Researcher: The site on this deazaflavin-dependent nitroreductase from Nocardia asteroides mixes methionines and aromatic rings with basic side chains and polar loops. How does a nanobody cover the greasy parts without stranding the polar ones?

The target sequence is: MSANQSKNSHGGFSRWMQHRMNARMNRKIRGGNGTFMGMDVLILNTVGRRSGAPRQTPISWFPGDDGTYLLVASGGKNGHPDWHLNLMGHPEQATIELPGEAPRPVTPRVLTGAERATAWESITSAQPRYGKYQAKSEHEYAVVSLSAR

The starting nanobody is: QVQLQESGGGLVQAGGSLRLSCAASGRTSSIKIMGWFRKAPGKEREFVAAILLAFDEIYYADSVKGRFAFSRDNAKNTVYLQMNSLKPEDTAVYYCVAITFLPSFTIREEDFDYWGQGTQVTVSS

Structure prediction before any mutation:
Amino acid sequence: MSANQSKNSHGGFSRWMQHRMNARMNRKIRGGNGTFMGMDVLILNTVGRRSGAPRQTPISWFPGDDGTYLLVASGGKNGHPDWHLNLMGHPEQATIELPGEAPRPVTPRVLTGAERATAWESITSAQPRYGKYQAKSEHEYAVVSLSAR
Amino acid sequence: QVQLQESGGGLVQAGGSLRLSCAASGRTSSIKIMGWFRKAPGKEREFVAAILLAFDEIYYADSVKGRFAFSRDNAKNTVYLQMNSLKPEDTAVYYCVAITFLPSFTIREEDFDYWGQGTQVTVSS
Repeated sequence: MSANQSKNSHGGFSRWMQHRMNARMNRKIRGGNGTFMGMDVLILNTVGRRSGAPRQTPISWFPGDDGTYLLVASGGKNGHPDWHLNLMGHPEQATIELPGEAPRPVTPRVLTGAERATAWESITSAQPRYGKYQAKSEHEYAVVSLSAR
Repeated sequence: QVQLQESGGGLVQAGGSLRLSCAASGRTSSIKIMGWFRKAPGKEREFVAAILLAFDEIYYADSVKGRFAFSRDNAKNTVYLQMNSLKPEDTAVYYCVAITFLPSFTIREEDFDYWGQGTQVTVSS
């Protein structure tokens, strides 16, 4: 951990704004609107890694091999967003909601090695801004594949 | 590259009104979110209001909701903050802010990559 990395303001803006935007976005997705700024979005349902409480997170996704959904774990404290930690802490309880559809169970898998490299190339070809975002980050973003069960 | 220029600050008595403006220039088509933060002496910076341009949706901090009105002029790349029913606790330097690079739906304060120089608003009792 960098000695100069301050905790960013966990103050009212990030938490408050995120809560309100997530709720609004989840309503739009459940109503059948699954596009945000030209990217496909879904709702990822997890349980809190420590609390067990339900969490509903709108996330952009990219198509993977064999009908899987690829998620990029960008942002978050210490390089890991909460949804990623929750997903990996209780993977058996993960579901996704595609626009207007009921929740469906998924099995997450963190991609590594050549598989991650291929997925990352595909993601950054589709959205070059992810390359720029990664360049500003001190941590390599995890790429998570979700397979329907 | 984006430049943000605020105007409209000043001294006003409690209960009064001010209208802040923020004009954006440069690569304005890259802007995804525009908004306002404020910094009062002895307090951390706090969010005031912002617009998510893709949805044309406006978000307010609870402390200003119902008193402040956010609007924009698309043709001029300018946003406005109409501040009504001002209170002494609204005294702060107000900063126009923008996000031009938003790779996820998660928005953090550090994602605001452009900040204006700030304009002082002083509300006297």

Modeller: We can compare each trial with the working design, the best so far. All structures and changes in binding here are predictions, and none is a measurement. Numbering runs sequentially along each chain, not by an antibody scheme.

Researcher: The first trial changes the binder's L to M at position 52 in CDR2 and L to V at position 102 in CDR3.

Modeller: Predicted binding is about the same, so the start remains the working design. Both changes keep hydrophobic side chains. Neither sequence has a reliable placement on the target, so there are no contacts to compare.

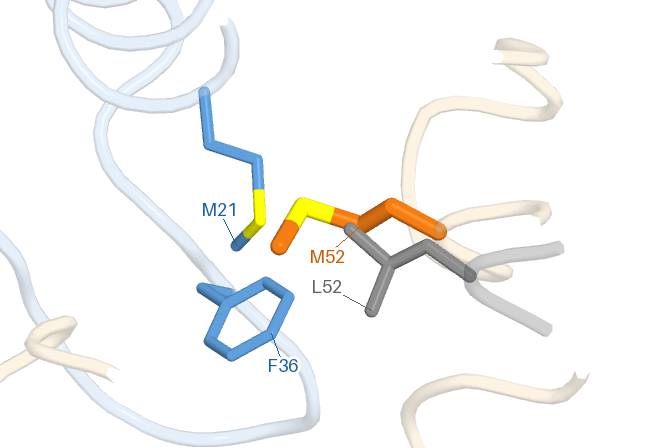
L to M at binder position 52 near target M21 and F36, with the old side chain gray, the new one orange and target residues blue. Here and below, any dashes link polar atoms that lie close in one sampled model; a bond that most other predictions lack is treated as absent in the text.

Researcher: What about I to T at position 31 in CDR1, with E to R at position 57 in CDR2?

Modeller: That is a poorer predicted binder. One change adds polarity and the other reverses a charge, but with the placement still uncertain, neither can be blamed.

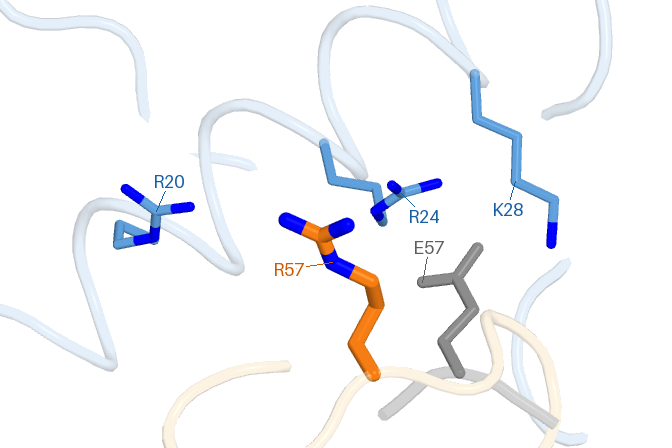
E to R at binder position 57, with target R20, R24 and K28.

Researcher: And Y to L at position 59 in CDR2?

Modeller: It is neither a better nor a poorer predicted binder, and is not kept. An aromatic ring gives way to a branched chain, and the nanobody still has no settled position.

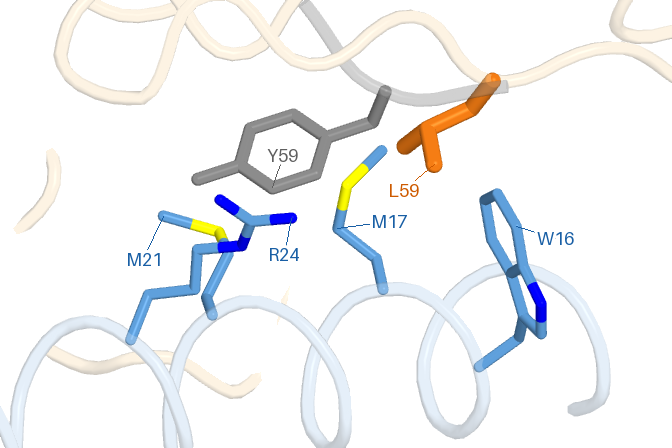
Y to L at binder position 59, with target W16, M17, M21 and R24.

Researcher: Suppose CDR2 takes L to F at position 52 and Y to H at position 59.

Modeller: The pair makes a poorer predicted binder. Position 52 grows while 59 becomes smaller and more polar, but no dependable contacts explain the loss.

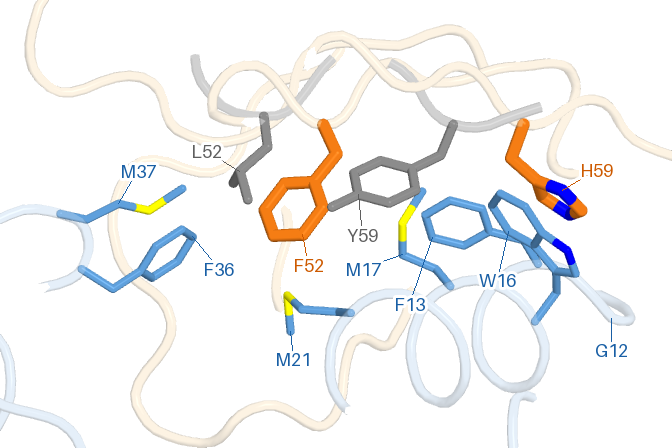
L to F at binder position 52 and Y to H at 59, with target residues including F13, W16 and M21.

Researcher: How does R to V at position 108 in CDR3 fare?

Modeller: This is a poorer predicted binder, so the arginine stays. Valine removes both reach and positive charge, though without a trustworthy complex it is unclear which matters.

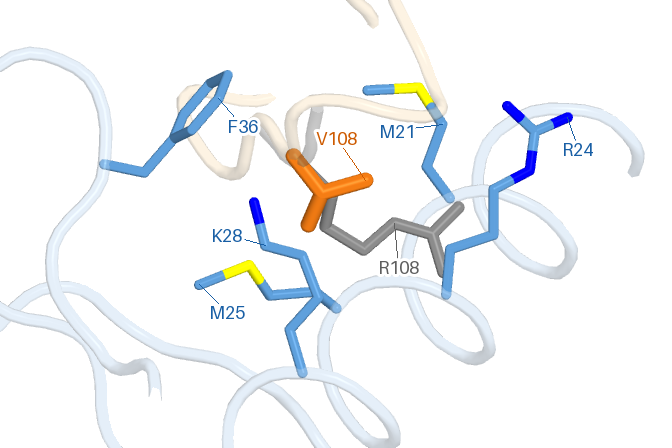
R to V at binder position 108, the old binder laid onto the new pose, with target residues including R24 and F36.

Researcher: Next come K to F at position 32 in CDR1, E to L at position 57, and S to D at position 104 in CDR3.

Modeller: Together they give a far better predicted binder, which becomes the working design. A well-defined complex now appears. The binder's F32 rests against target M21 and F36, and its L57 lies along target M17, R20 and R24. Its D104 sits by target I59, hydrogen-bonding to S74, W83 and the backbone of S74 and G75.

Plausibly, hydrophobic groups suit the methionines and arginine stems better than the old charges, while a carboxylate suits the loop's hydrogen-bond donors. No change can take the credit alone.

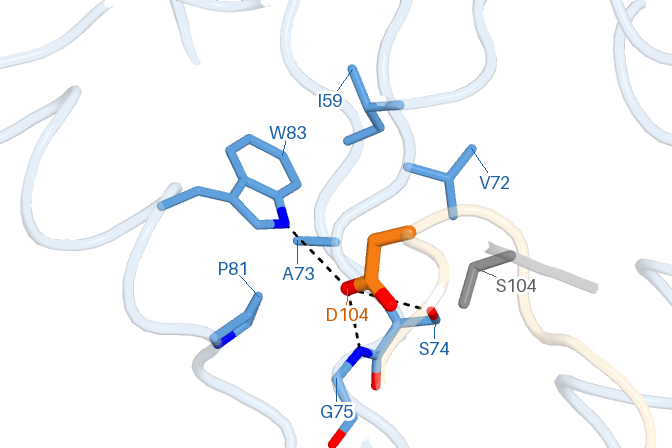
S to D at binder position 104, with target residues including I59, S74, G75 and W83.

Researcher: From there, what does Y to F at position 59 do?

Modeller: It leaves a far poorer predicted binder. The tyrosine lies against target G12, F13 and W16, whereas phenylalanine meets W16, M17 and R20. Binder F32 and A54 also lose target F36. The hydroxyl seems to help hold this arrangement, although no hydrogen bond accounts for that.

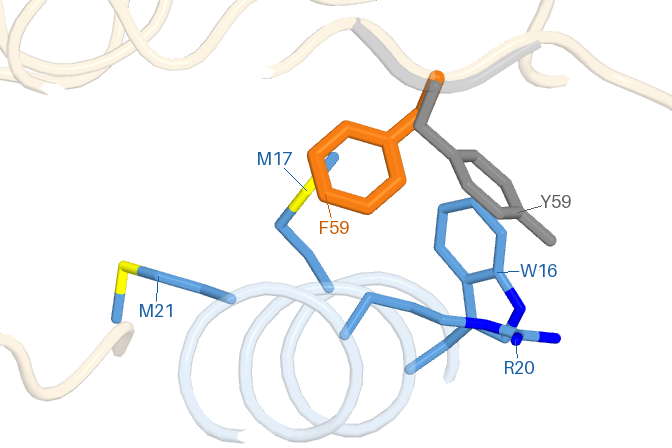
Y to F at binder position 59, the old binder laid onto the new pose, with target W16, M17, R20 and M21.

Researcher: Consider F to M at position 55 in CDR2.

Modeller: The result is a comparable predicted binder, and phenylalanine stays. Methionine keeps target M21, R24 and F36, including a backbone hydrogen bond to R24, but gives up M25 and K28. Elsewhere binder F101 gains target Y133 and binder F105 loses target M21. A flexible hydrophobic chain apparently serves here about as well as a ring.

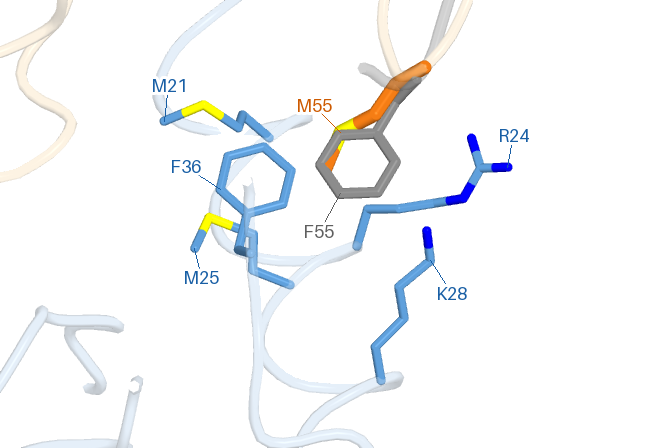
F to M at binder position 55, with target M21, R24, M25, K28 and F36.

Researcher: Within CDR3, take D to T at position 104 and I to H at position 107.

Modeller: A far poorer predicted binder results, with no reliable placement. The aspartate's hydrogen bonds are at stake, as is the isoleucine's fit among target F13, M17, Q18 and M21. Threonine lacks the carboxylate and histidine is more polar than isoleucine, so either could contribute.

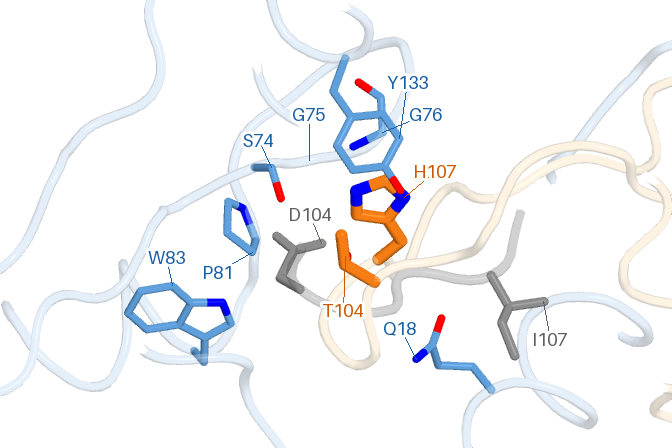
D to T at binder position 104 and I to H at 107, with target residues including Q18, S74 and W83.

Researcher: Also in CDR3, what of E to D at position 109 with F to Y at position 112?

Modeller: That combination is a far poorer predicted binder. Binder E109 hydrogen-bonds to target H10, touches F13 and makes a backbone hydrogen bond with S14; the shorter aspartate only touches H10. Binder F112 rests on target F13, which the tyrosine merely grazes, and binder I107 loses F13 too. A loosened grip around that ring is a likely cause.

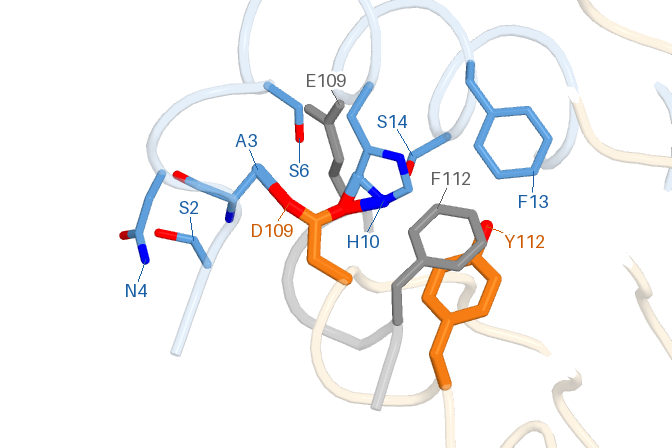
E to D at binder position 109 and F to Y at 112, with target residues including H10, F13 and S14.

Researcher: Now R to E at position 27 in CDR1, with D to Y at position 104.

Modeller: As a predicted binder it is about level, and the working design stands. Neither residue at 27 holds a steady contact. Tyrosine at 104 gives up the aspartate's hydrogen bonds, but lies against target S74 and G75 and bonds to Y141. Binder P103 loses a backbone hydrogen bond to target S60. The new contacts may compensate, so aspartate does not seem the only option.

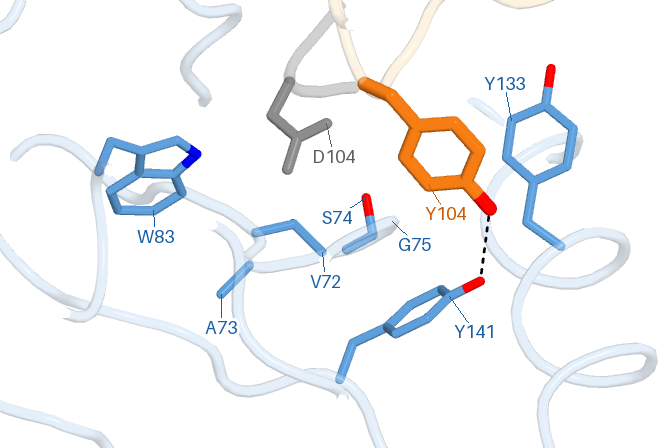
D to Y at binder position 104, with target residues including S74, G75 and Y141.

Researcher: And T to I at position 106 in CDR3?

Modeller: This gives a better predicted binder and is carried forward. Both side chains touch target G75, and binder R108 gains a hydrogen bond to the backbone of target G76. The larger, nonpolar isoleucine may sit more snugly on the glycine and help position the loop.

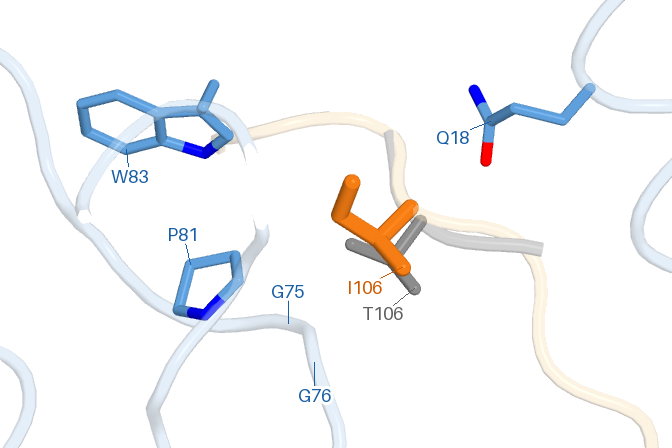
T to I at binder position 106, with target residues including G75, G76 and P81.

Researcher: What follows from R to E at position 27, F to Y at position 32, and L to Q at position 102?

Modeller: The variant is a poorer predicted binder, although its E27 forms a salt bridge with target K132. Tyrosine at 32 keeps target F36 and M37 but loses M21, and glutamine at 102 loses the leucine's contact with target S74. Other CDR3 residues gain target Y133 and P58. The added polarity at 32 and 102 may cost more than these gains return.

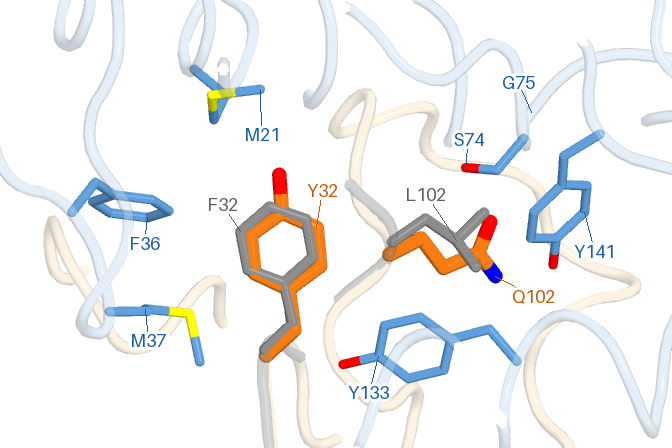
F to Y at binder position 32 and L to Q at 102, with target residues including M21, F36 and S74.

Researcher: Take I to M at position 31, Y to Q at position 59, and E to F at position 109.

Modeller: These also make a poorer predicted binder. Position 31 only brushes target M37 either way. Glutamine at 59 keeps target F13 and W16 but loses G12, while phenylalanine at 109 keeps F13 but loses H10 and S14. Binder I33 leaves target F13, and the bond from binder R108 to target G76 goes. Thinner coverage of the target's early helical residues may be responsible.

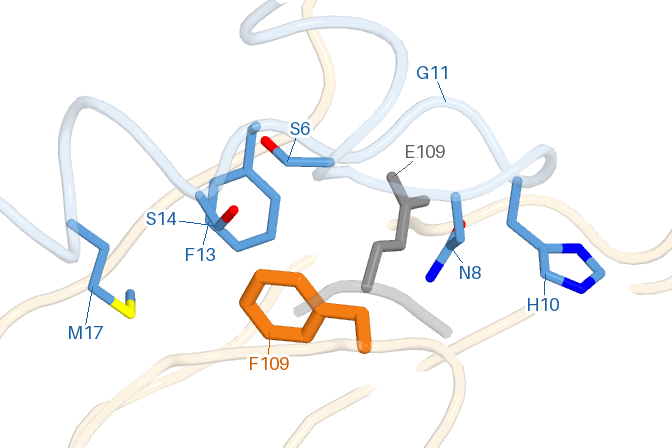
E to F at binder position 109, with target residues including H10, F13 and S14.

Researcher: What about F to V at position 101 in CDR3, with E to Y at position 109?

Modeller: This is a better predicted binder, and both changes enter the working design. Valine keeps target M37 and M39 but releases R129, which now hydrogen-bonds to binder S30. Tyrosine at 109 retains the glutamate's contacts with target H10, F13 and S14, and hydrogen-bonds to H10. Binder F105 gains target P58, while binder F55 loses target K28. A ring with a polar tip may suit H10 and F13 together, but the valine could equally supply the gain.

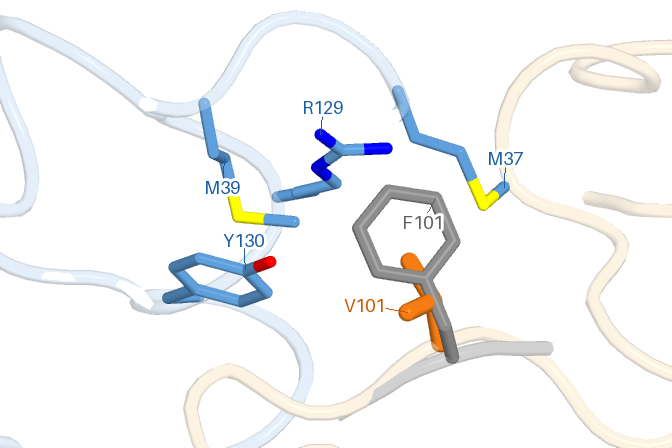
F to V at binder position 101, with target M37, M39, R129 and Y130.

Researcher: Then I to D at position 33 in CDR1, with R to M at position 108?

Modeller: The outcome is a far poorer predicted binder whose placement is uncertain. In the working design, I33 presses on target F13, while R108 now just skims F13 and S14. A carboxylate beside that ring is a plausible culprit, but replacing the arginine also hurt earlier.

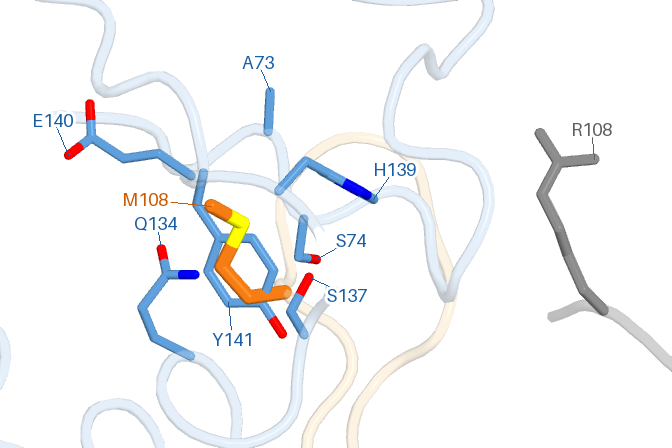
R to M at binder position 108, the variant laid onto the earlier design's pose, with target residues including S74, E140 and Y141.

Researcher: How about Y to F at position 59 combined with D to L at position 104?

Modeller: It is a far poorer predicted binder, and the nanobody shifts. Position 59 moves from target G12, F13 and W16 to M17, R20, M21 and R24. Leucine at 104 touches target V72 and S74 without the aspartate's hydrogen bonds, and binder F32 loses target M21 and F36. The change at 59 was damaging by itself, so the leucine's share is unknown.

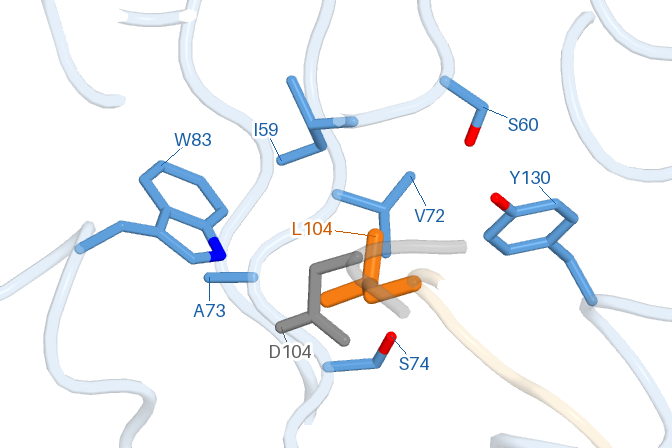
D to L at binder position 104, with target residues including V72, S74 and W83.

Researcher: And L to A at position 57, with I to M at position 107?

Modeller: That yields a far poorer predicted binder with no dependable placement. Binder L57 covers target W16, R20 and R24, a span alanine is probably too short for. Methionine may also fit less well than branched I107 among target F13, M17, Q18 and M21. The effects cannot be separated.

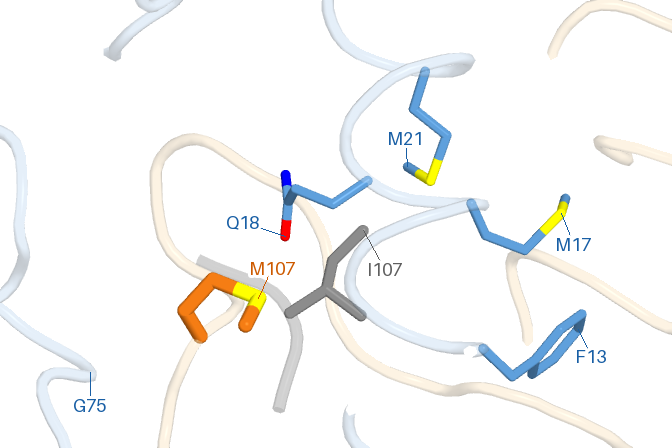
I to M at binder position 107, with target F13, M17, Q18, M21 and G75.

Researcher: Which design comes out best overall?

Modeller: The one carrying F32, L57, V101, D104, I106 and Y109. It is a far better predicted binder than the start, with a confidently modelled interface.

Its sequence is: QVQLQESGGGLVQAGGSLRLSCAASGRTSSIFIMGWFRKAPGKEREFVAAILLAFDLIYYADSVKGRFAFSRDNAKNTVYLQMNSLKPEDTAVYYCVAITVLPDFIIRYEDFDYWGQGTQVTVSS

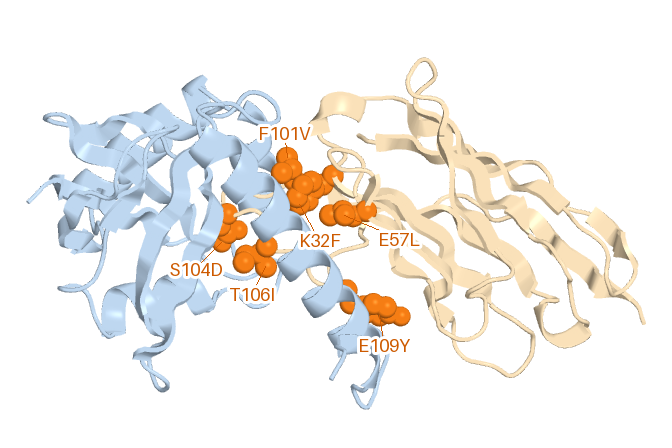
The whole final complex, with the target pale blue, the binder pale orange and side chains that differ from the start as orange spheres.

Researcher: So what does this target want from a binder?

Modeller: The predictions favor broad hydrophobic cover with well-placed polar groups. Target F13 is surrounded by binder I33, F47, A50, Y59, I99, I107, Y109 and F112. The patch around target M21 and F36 takes binder F32, F105 and either phenylalanine or methionine at 55, with L57 along the neighbouring arginines.

In CDR3, the predictions favor small hydrophobic V101 against target M37 and M39, P103 bonding through its backbone to target S60, and I106 against target G75 and P81. Position 104 does best with a side chain that hydrogen-bonds near target S74, either aspartate or apparently tyrosine, and 109 with one that bonds to target H10.

Above all, they disfavor removing the hydroxyl from binder Y59. With less certainty, because the changes came in groups, they also argue against added polarity at 32, 33, 102 or 112, shortening 57 or 109, and replacing I107.